Target, a DUF1566 domain-containing protein from Campylobacter concisus: HAEELSTACYRDNDKNVVICSEKKLGRLMWQDEKQSFQGTWEQAQEYCKIVNLAGYRDWRLPTETELLSITERSNPALNTAFKYIADPKYSDYWSQTKYAIGSSYPWFVGFSLGYAGWNCVYCRLFVRCVRQY

Starting antibody Fv: VH: QVQLVQSGAEVKKPGSSVKVSCKASGGSSNDYDISWVRQAPGQGLEWMGGIFLFLEKPNYAQKFQGRVTITADESTSTAYMELSSLRSEDTAVYYCARHDIGDRYFEFWGQGTLVTVSS VL: DIVMTQSPDSLAVSLGERATINCKSSQSLFHRTQKKNLLAWYQQKPGQPPKLLIYWASTRASGVPDRFSGSGSGTDFTLTISSLQAEDVAVYYCQQYLSRLLTFGQGTKVEIK

Co-folded model of the target and the binder:
Amino acid sequence: HAEELSTACYRDNDKNVVICSEKKLGRLMWQDEKQSFQGTWEQAQEYCKIVNLAGYRDWRLPTETELLSITERSNPALNTAFKYIADPKYSDYWSQTKYAIGSSYPWFVGFSLGYAGWNCVYCRLFVRCVRQY
Amino acid sequence: QVQLVQSGAEVKKPGSSVKVSCKASGGSSNDYDISWVRQAPGQGLEWMGGIFLFLEKPNYAQKFQGRVTITADESTSTAYMELSSLRSEDTAVYYCARHDIGDRYFEFWGQGTLVTVSS
Amino acid sequence: DIVMTQSPDSLAVSLGERATINCKSSQSLFHRTQKKNLLAWYQQKPGQPPKLLIYWASTRASGVPDRFSGSGSGTDFTLTISSLQAEDVAVYYCQQYLSRLLTFGQGTKVEIK
């Protein structure tokens, strides 16, 4: 029971963000807005750089490990503090992490079934920006 | 290159618990999961659960929820599976197996640990 | 959970003949972003751990002989051994990895006729 709650999260409903504490990753603030950006990997990185949310402008694309830290055994496989998911049947989100050093294939994490995979940089996936809190 | 080495065979009484270790070595990446798969004599493979080593974050098959505890020590690249309230039908070979974060097929397997539960 | 059902449970095939093993999943294993079917096949010989043969339904793992091939999509998958050899006597398992809750088929025993 207790070992399945490795990430403690709470939502700030006024600011549309979720704050999560994780032993290995520290405290992270996550975008949680009704509308989800969808784009290529380059567009995803640029989108996070221009996000102005909760009074902050230092947003970035999460690493694959950061995205995996907010997966859960729930349905969808997203921590229940989050209010929004882009598509109930298809919820694949870009990470900034490359599949291998020098690879052109970034990782993504899917929250419908809690799957991590990699895809071509010109494919279009959803974005959930993060920042260190 | 990649090797998974498990702890030795165990003989246990009903109602007790067993803890099996799996030490991973080799390879160039630490971004992987260790899963536990058991096989009763003459039976098929049954996934019990796994753990993402870096985050030490476990995931369990529903059948074993509440009886199995999977832990890890990332610093030693070692995963542990503890099964409690043992019954005779828990007699099996317990394998650990490794997969990358994304593609969850098992390329690397431990040698297996026989756990015998007898009254 | 995604239920994996193999057929037949056992199969006897003459040396050099074709062996065919079917695997059916309770839901599609096609991941539209990866554009791949997330299914693996394993061979297990007595007293040994399983050995990966096929991943992504049809891609042979390193070192696996060409006589092993995988095919199928969606919910229906096939492992084919084009010319059975003596060392191919084993139990074969399919496994889905679309869900984070991994499941195996019940296994198919292949024997020499």

The site spanned a helical stretch of the target (Glu64 to Ser69), the following loop (Thr71 to Arg73), Lys23 and Lys24, and an aromatic-rich surface from Trp107 to Trp118. Antibody residues are labelled heavy or light and numbered sequentially along each chain; unlabelled residues are the target's. All structures and binding outcomes were computed, not measured.

## Design 1

Heavy Leu55 to Asp, heavy Asp103 to Ser and light Thr33 to Glu ranked far worse than the starting antibody. No reliable pose emerged. Heavy Leu55 had packed against Leu25, Thr65 and Ser69, and light Thr33 had hydrogen-bonded to Asp92, so both new carboxylates probably met unsuitable surroundings.

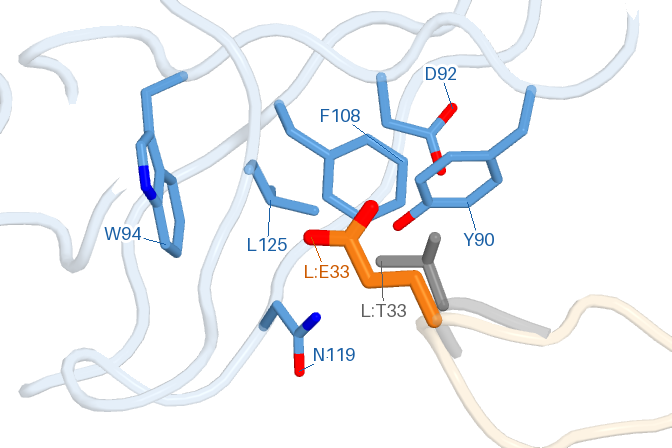
Light Thr33 to Glu, overlaid on the earlier pose near Asp92 and Phe108, with the old side chain gray, the new orange and target residues blue. These views use one predicted model apiece and draw its polar contacts as dashes; only those that persist from model to model count as bonds in the text.

## Design 2

Heavy Lys57 to Phe, light Arg32 to Leu and light Arg100 to Glu were predicted to be very harmful together. The complex could not be modelled confidently. Heavy Lys57 had paired with Glu72 and hydrogen-bonded to the Ser69 and Thr71 backbone, which a phenyl ring cannot do.

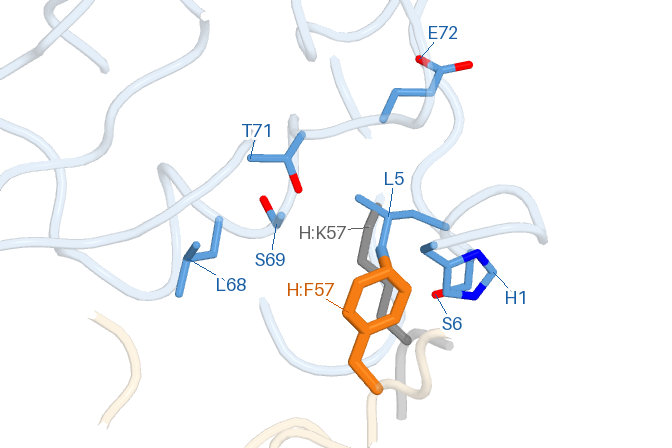
Heavy Lys57 to Phe, with Ser69, Thr71 and Glu72.

## Design 3

With heavy Asp31 to Arg, light His31 to Ile and light Arg100 to Phe, the antibody ranked better and became the current lead. At heavy 31, a like charge beside Glu64 gave way to a salt bridge, plausibly relieving repulsion. Light Phe100 traded a hydrogen bond to the Glu72 backbone for packing on Glu72, Arg73, Ala77 and Gly114. Light Ile31 kept Tyr115 but lost Phe108. No single mutation could be credited.

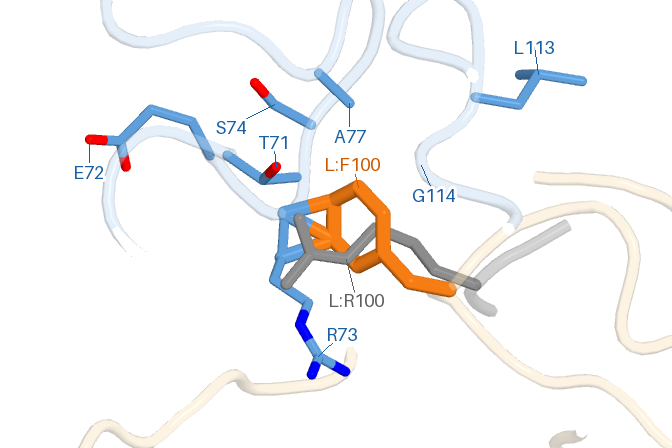
Light Arg100 to Phe, with Glu72, Arg73, Ala77 and Gly114.

## Design 4

Heavy Phe54 to Tyr with heavy Asp103 to Gly ranked worse than the current lead. The tyrosine still lay against Lys24 and Thr65, but the backbone hydrogen bond to Lys24 disappeared, as did the bond from heavy 103 to Trp118. Either loss may have mattered.

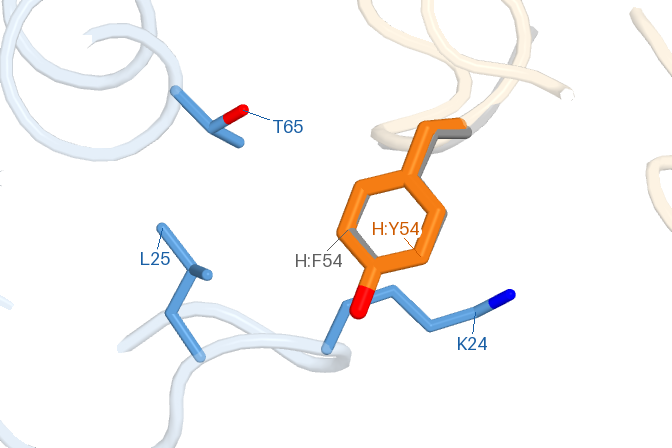
Heavy Phe54 to Tyr, with Lys24 and Thr65.

## Design 5

Heavy Phe54 to Gly and light Leu98 to Ile were jointly predicted to be helpful, and both were carried forward. The glycine only grazed Lys24, but heavy Leu55 and heavy Glu56 now packed against that lysine, suggesting that removing the ring made room. Light Ile98 retained contact with Leu113 and Tyr115 and added a backbone hydrogen bond to the latter.

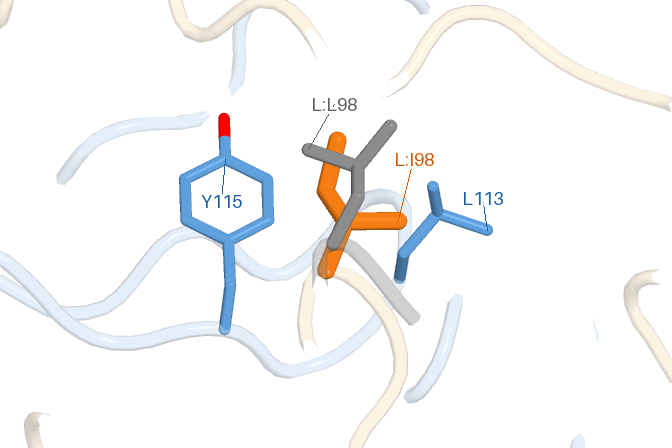
Light Leu98 to Ile, with Leu113 and Tyr115.

## Design 6

Combining heavy Phe52 to Trp, heavy Gly102 to Phe and light Arg32 to Gly gave a far worse ranking. The new rings added packing, heavy Trp52 on Leu68 and heavy Phe102 on Glu64, Trp107 and Ala116. However, light 32 lost Tyr90 and heavy Ile101 lost Glu64. Those losses, or crowding, may have outweighed the gains.

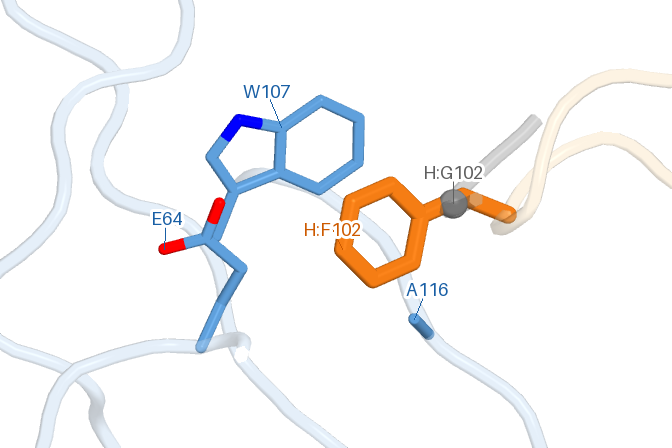
Heavy Gly102 to Phe, with Glu64, Trp107 and Ala116.

## Design 7

Heavy Gly54 to Arg plus heavy Glu56 to Arg was predicted to be strongly harmful. No dependable pose was found. Heavy Glu56 had formed salt bridges with Lys23 and Lys24, so arginines here probably turned attraction into repulsion.

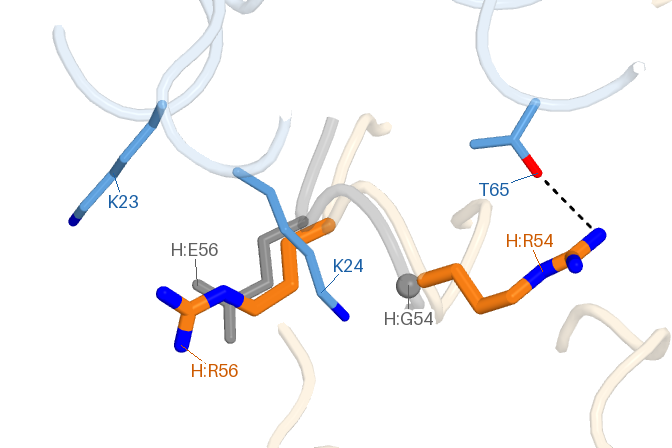
Heavy Glu56 to Arg and heavy Gly54 to Arg, with Lys23, Lys24 and Thr65.

## Design 8

Heavy Gly54 to Arg, paired with heavy Arg104 to Thr, ranked far below the current lead. The new arginine formed a salt bridge with Glu64 and a hydrogen bond to Thr65. Against this, heavy 104 lost its bond to the Gly114 backbone and heavy Leu55 left Lys24, losses the new contacts apparently did not offset.

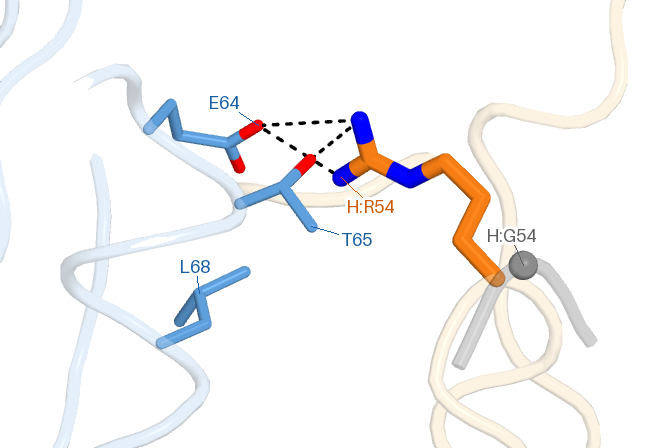
Heavy Gly54 to Arg, with Glu64 and Thr65.

## Design 9

Heavy Gly54 to Ser and light Leu101 to Trp ranked better, making this design the current lead. The serine only brushed Lys24 and Thr65. Where leucine had packed on Arg73 alone, the broad indole also covered Glu72 and Ala77, a plausible source of the gain. Heavy Phe52 and heavy Leu55 also picked up Leu68.

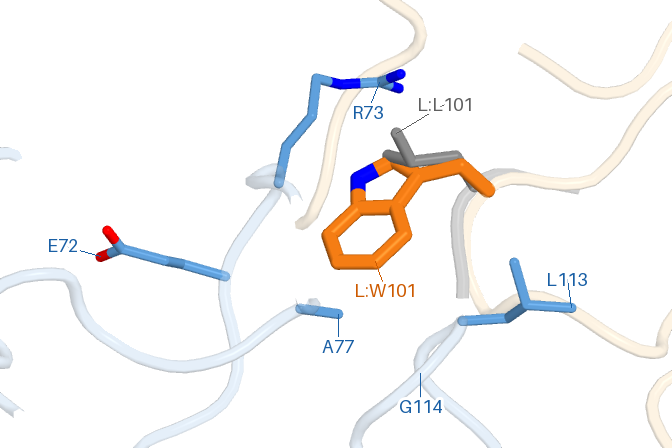
Light Leu101 to Trp, with Glu72, Arg73 and Ala77.

## Design 10

Heavy Arg31 to Asn together with light Ile31 to Met was predicted to be very harmful. The shorter, neutral asparagine lost both the Glu64 salt bridge and a hydrogen bond to Thr65, while methionine still packed on Tyr115. The heavy mutation seemed the likelier cause, although light Thr33 also lost its bond to Asp92.

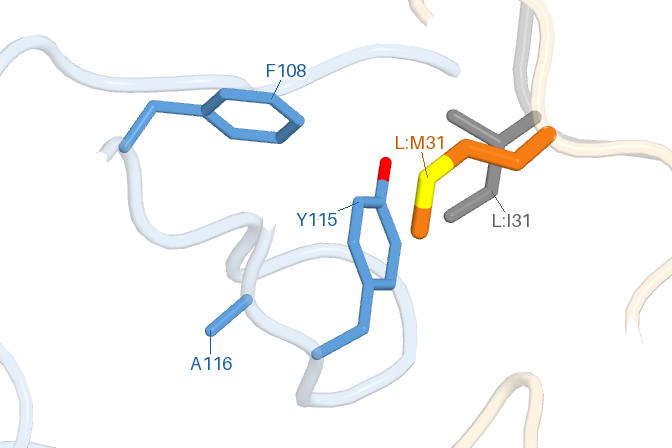
Light Ile31 to Met, with Phe108 and Tyr115.

## Design 11

A far worse ranking followed heavy Pro58 to Arg, heavy Asp100 to Tyr and light Trp101 to Tyr. Heavy Arg58 reached Leu5, and heavy Tyr100 packed on the target's Tyr99 and Trp107. Light Tyr101 hydrogen-bonded to the Arg73 backbone but no longer covered Glu72 or Ala77. Removing the proline may also have disturbed neighbouring heavy Lys57, which lost its bond to Ser69.

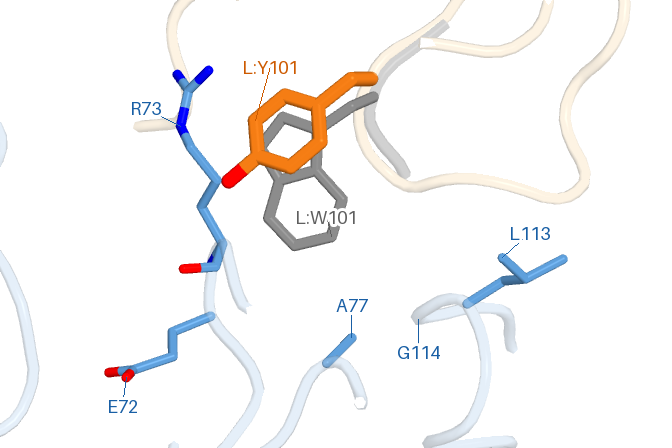
Light Trp101 to Tyr, with Glu72, Arg73 and Ala77.

## Design 12

Heavy Asp100 to Gly with light Phe100 to Trp ranked much worse. In the current lead, light Phe100 lay against Leu68, Thr71 and Gly114 to Ala116; the larger tryptophan lost Tyr115 and Ala116, perhaps fitting poorly. Heavy Asp100 had hardly contacted the target, so any cost of the glycine may have come through loop shape.

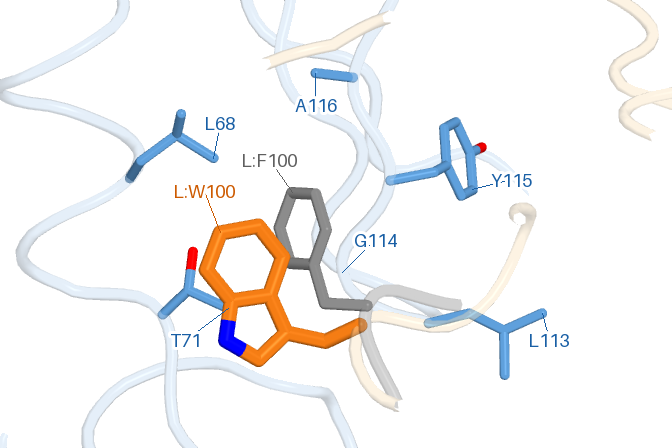
Light Phe100 to Trp, with Leu68, Thr71, Tyr115 and Ala116.

## Design 13

Heavy Ser54 to Leu, light Ile98 to Leu and light Trp101 to Leu were predicted to be highly harmful as a set. Light 98 kept Leu113, but light 101 was reduced to packing on Arg73. Heavy Leu54 contacted Thr65 while heavy Leu55 lost Glu22 and Leu68, consistent with bulk at heavy 54 displacing its neighbour.

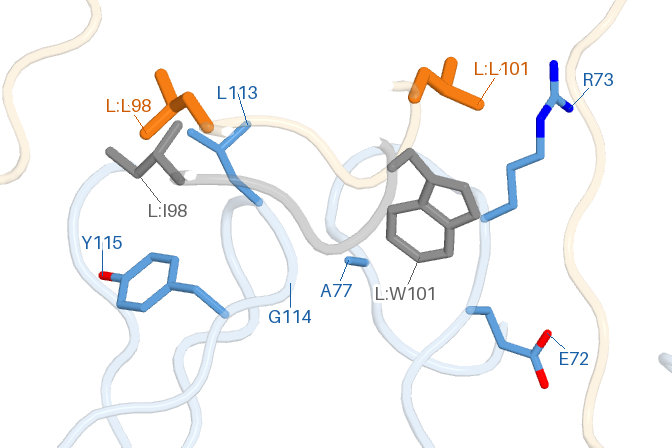
Light Trp101 to Leu and light Ile98 to Leu, with Glu72, Arg73, Ala77 and Leu113.

## Design 14

Heavy Glu56 to Asp, heavy Asp100 to Glu and heavy Gly102 to Pro ranked worse. The salt bridge from heavy 56 moved from Lys24 to Lys23, heavy Glu100 made no lasting contact, and heavy Pro102 packed on Trp107. These local changes did not clearly explain the decline; farther away, hydrogen bonds to Arg73 and Asp92 were lost.

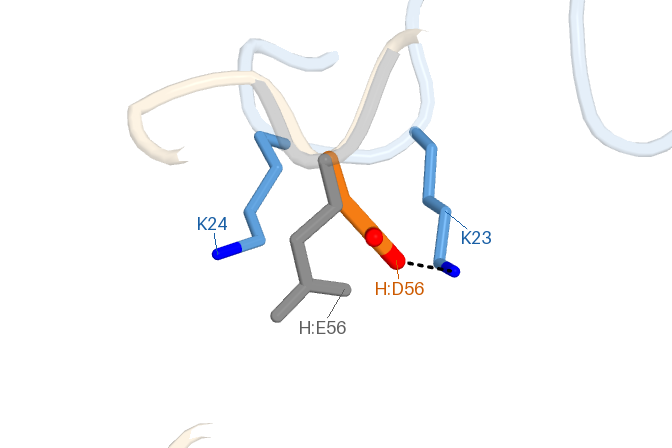
Heavy Glu56 to Asp, with Lys23 and Lys24.

## Design 15

Light Ile31 to His and light Phe100 to Leu were predicted to be harmless, ranking about level with the current lead, which was retained. The leucine kept packing only on Gly114, while histidine added Phe108 to its Tyr115 contact. New hydrogen bonds from heavy Asp103 to Tyr115 and heavy Arg104 to the Gly114 backbone may have compensated.

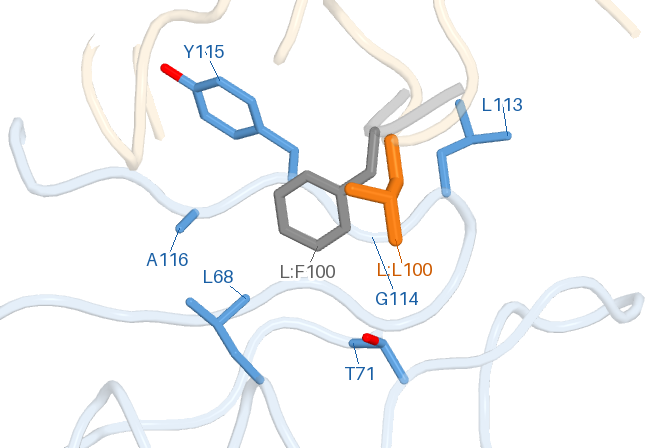
Light Phe100 to Leu, with Leu68, Gly114 and Tyr115.

## Design 16

Heavy Leu55 to Gly with light Phe100 to Ala was predicted to be harmful. Heavy 55 lost all its packing, light Ala100 packed only on Gly114, and the pose shifted, leaving heavy Glu56 near the like-charged Glu22. Trimming both hydrophobic side chains probably loosened the fit around Leu68.

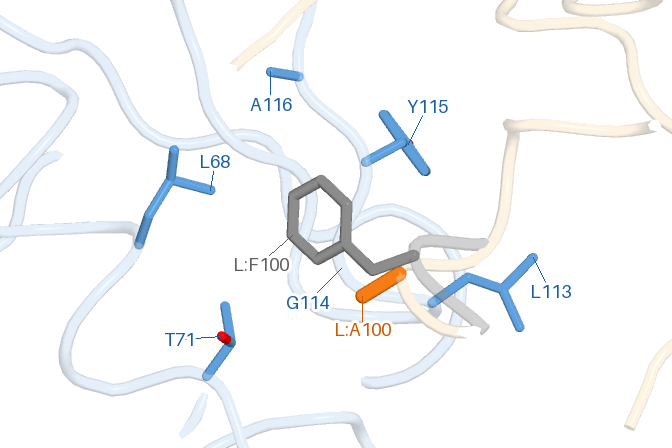
Light Phe100 to Ala, with Leu68, Thr71 and Gly114.

## Final design and target preferences

Design 9 was the best overall, ranking far better than the start, with a confidently predicted interface. It carried heavy Asp31 to Arg, heavy Phe54 to Ser, light His31 to Ile, light Leu98 to Ile, light Arg100 to Phe and light Leu101 to Trp.

Final sequence: VH: QVQLVQSGAEVKKPGSSVKVSCKASGGSSNRYDISWVRQAPGQGLEWMGGIFLSLEKPNYAQKFQGRVTITADESTSTAYMELSSLRSEDTAVYYCARHDIGDRYFEFWGQGTLVTVSS VL: DIVMTQSPDSLAVSLGERATINCKSSQSLFIRTQKKNLLAWYQQKPGQPPKLLIYWASTRASGVPDRFSGSGSGTDFTLTISSLQAEDVAVYYCQQYISFWLTFGQGTKVEIK

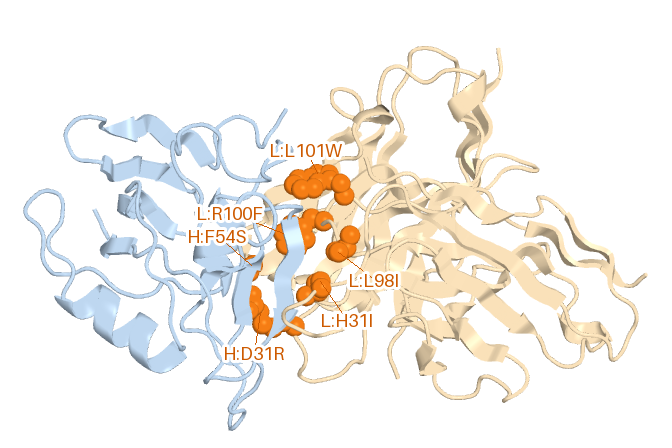
The final complex, with the target pale blue, the antibody pale orange and side chains differing from the start as orange spheres.

Because mutations were always combined, preferences at single positions remained inferences. The predictions favored complementary charge: arginine at heavy 31 facing Glu64, and glutamate at heavy 56 facing Lys24. They favored leucine at heavy 55 against Leu25 and the helix, with glycine or serine beside it at heavy 54. In light CDR3, tryptophan at 101 was preferred over Glu72, Arg73 and Ala77, and phenylalanine at 100 between Leu68 and Tyr115, although leucine there was tolerated alongside light His31. Heavy Lys57, bonded to the Ser69 and Thr71 backbone, and light Thr33, bonded to Asp92, persisted in every lead.

The predictions disfavored large side chains at heavy 54, positive charge facing the lysine pair, acids at heavy 55 or light 33, and changes to heavy Asp100 or heavy Gly102. New contacts often failed to help when established ones were lost.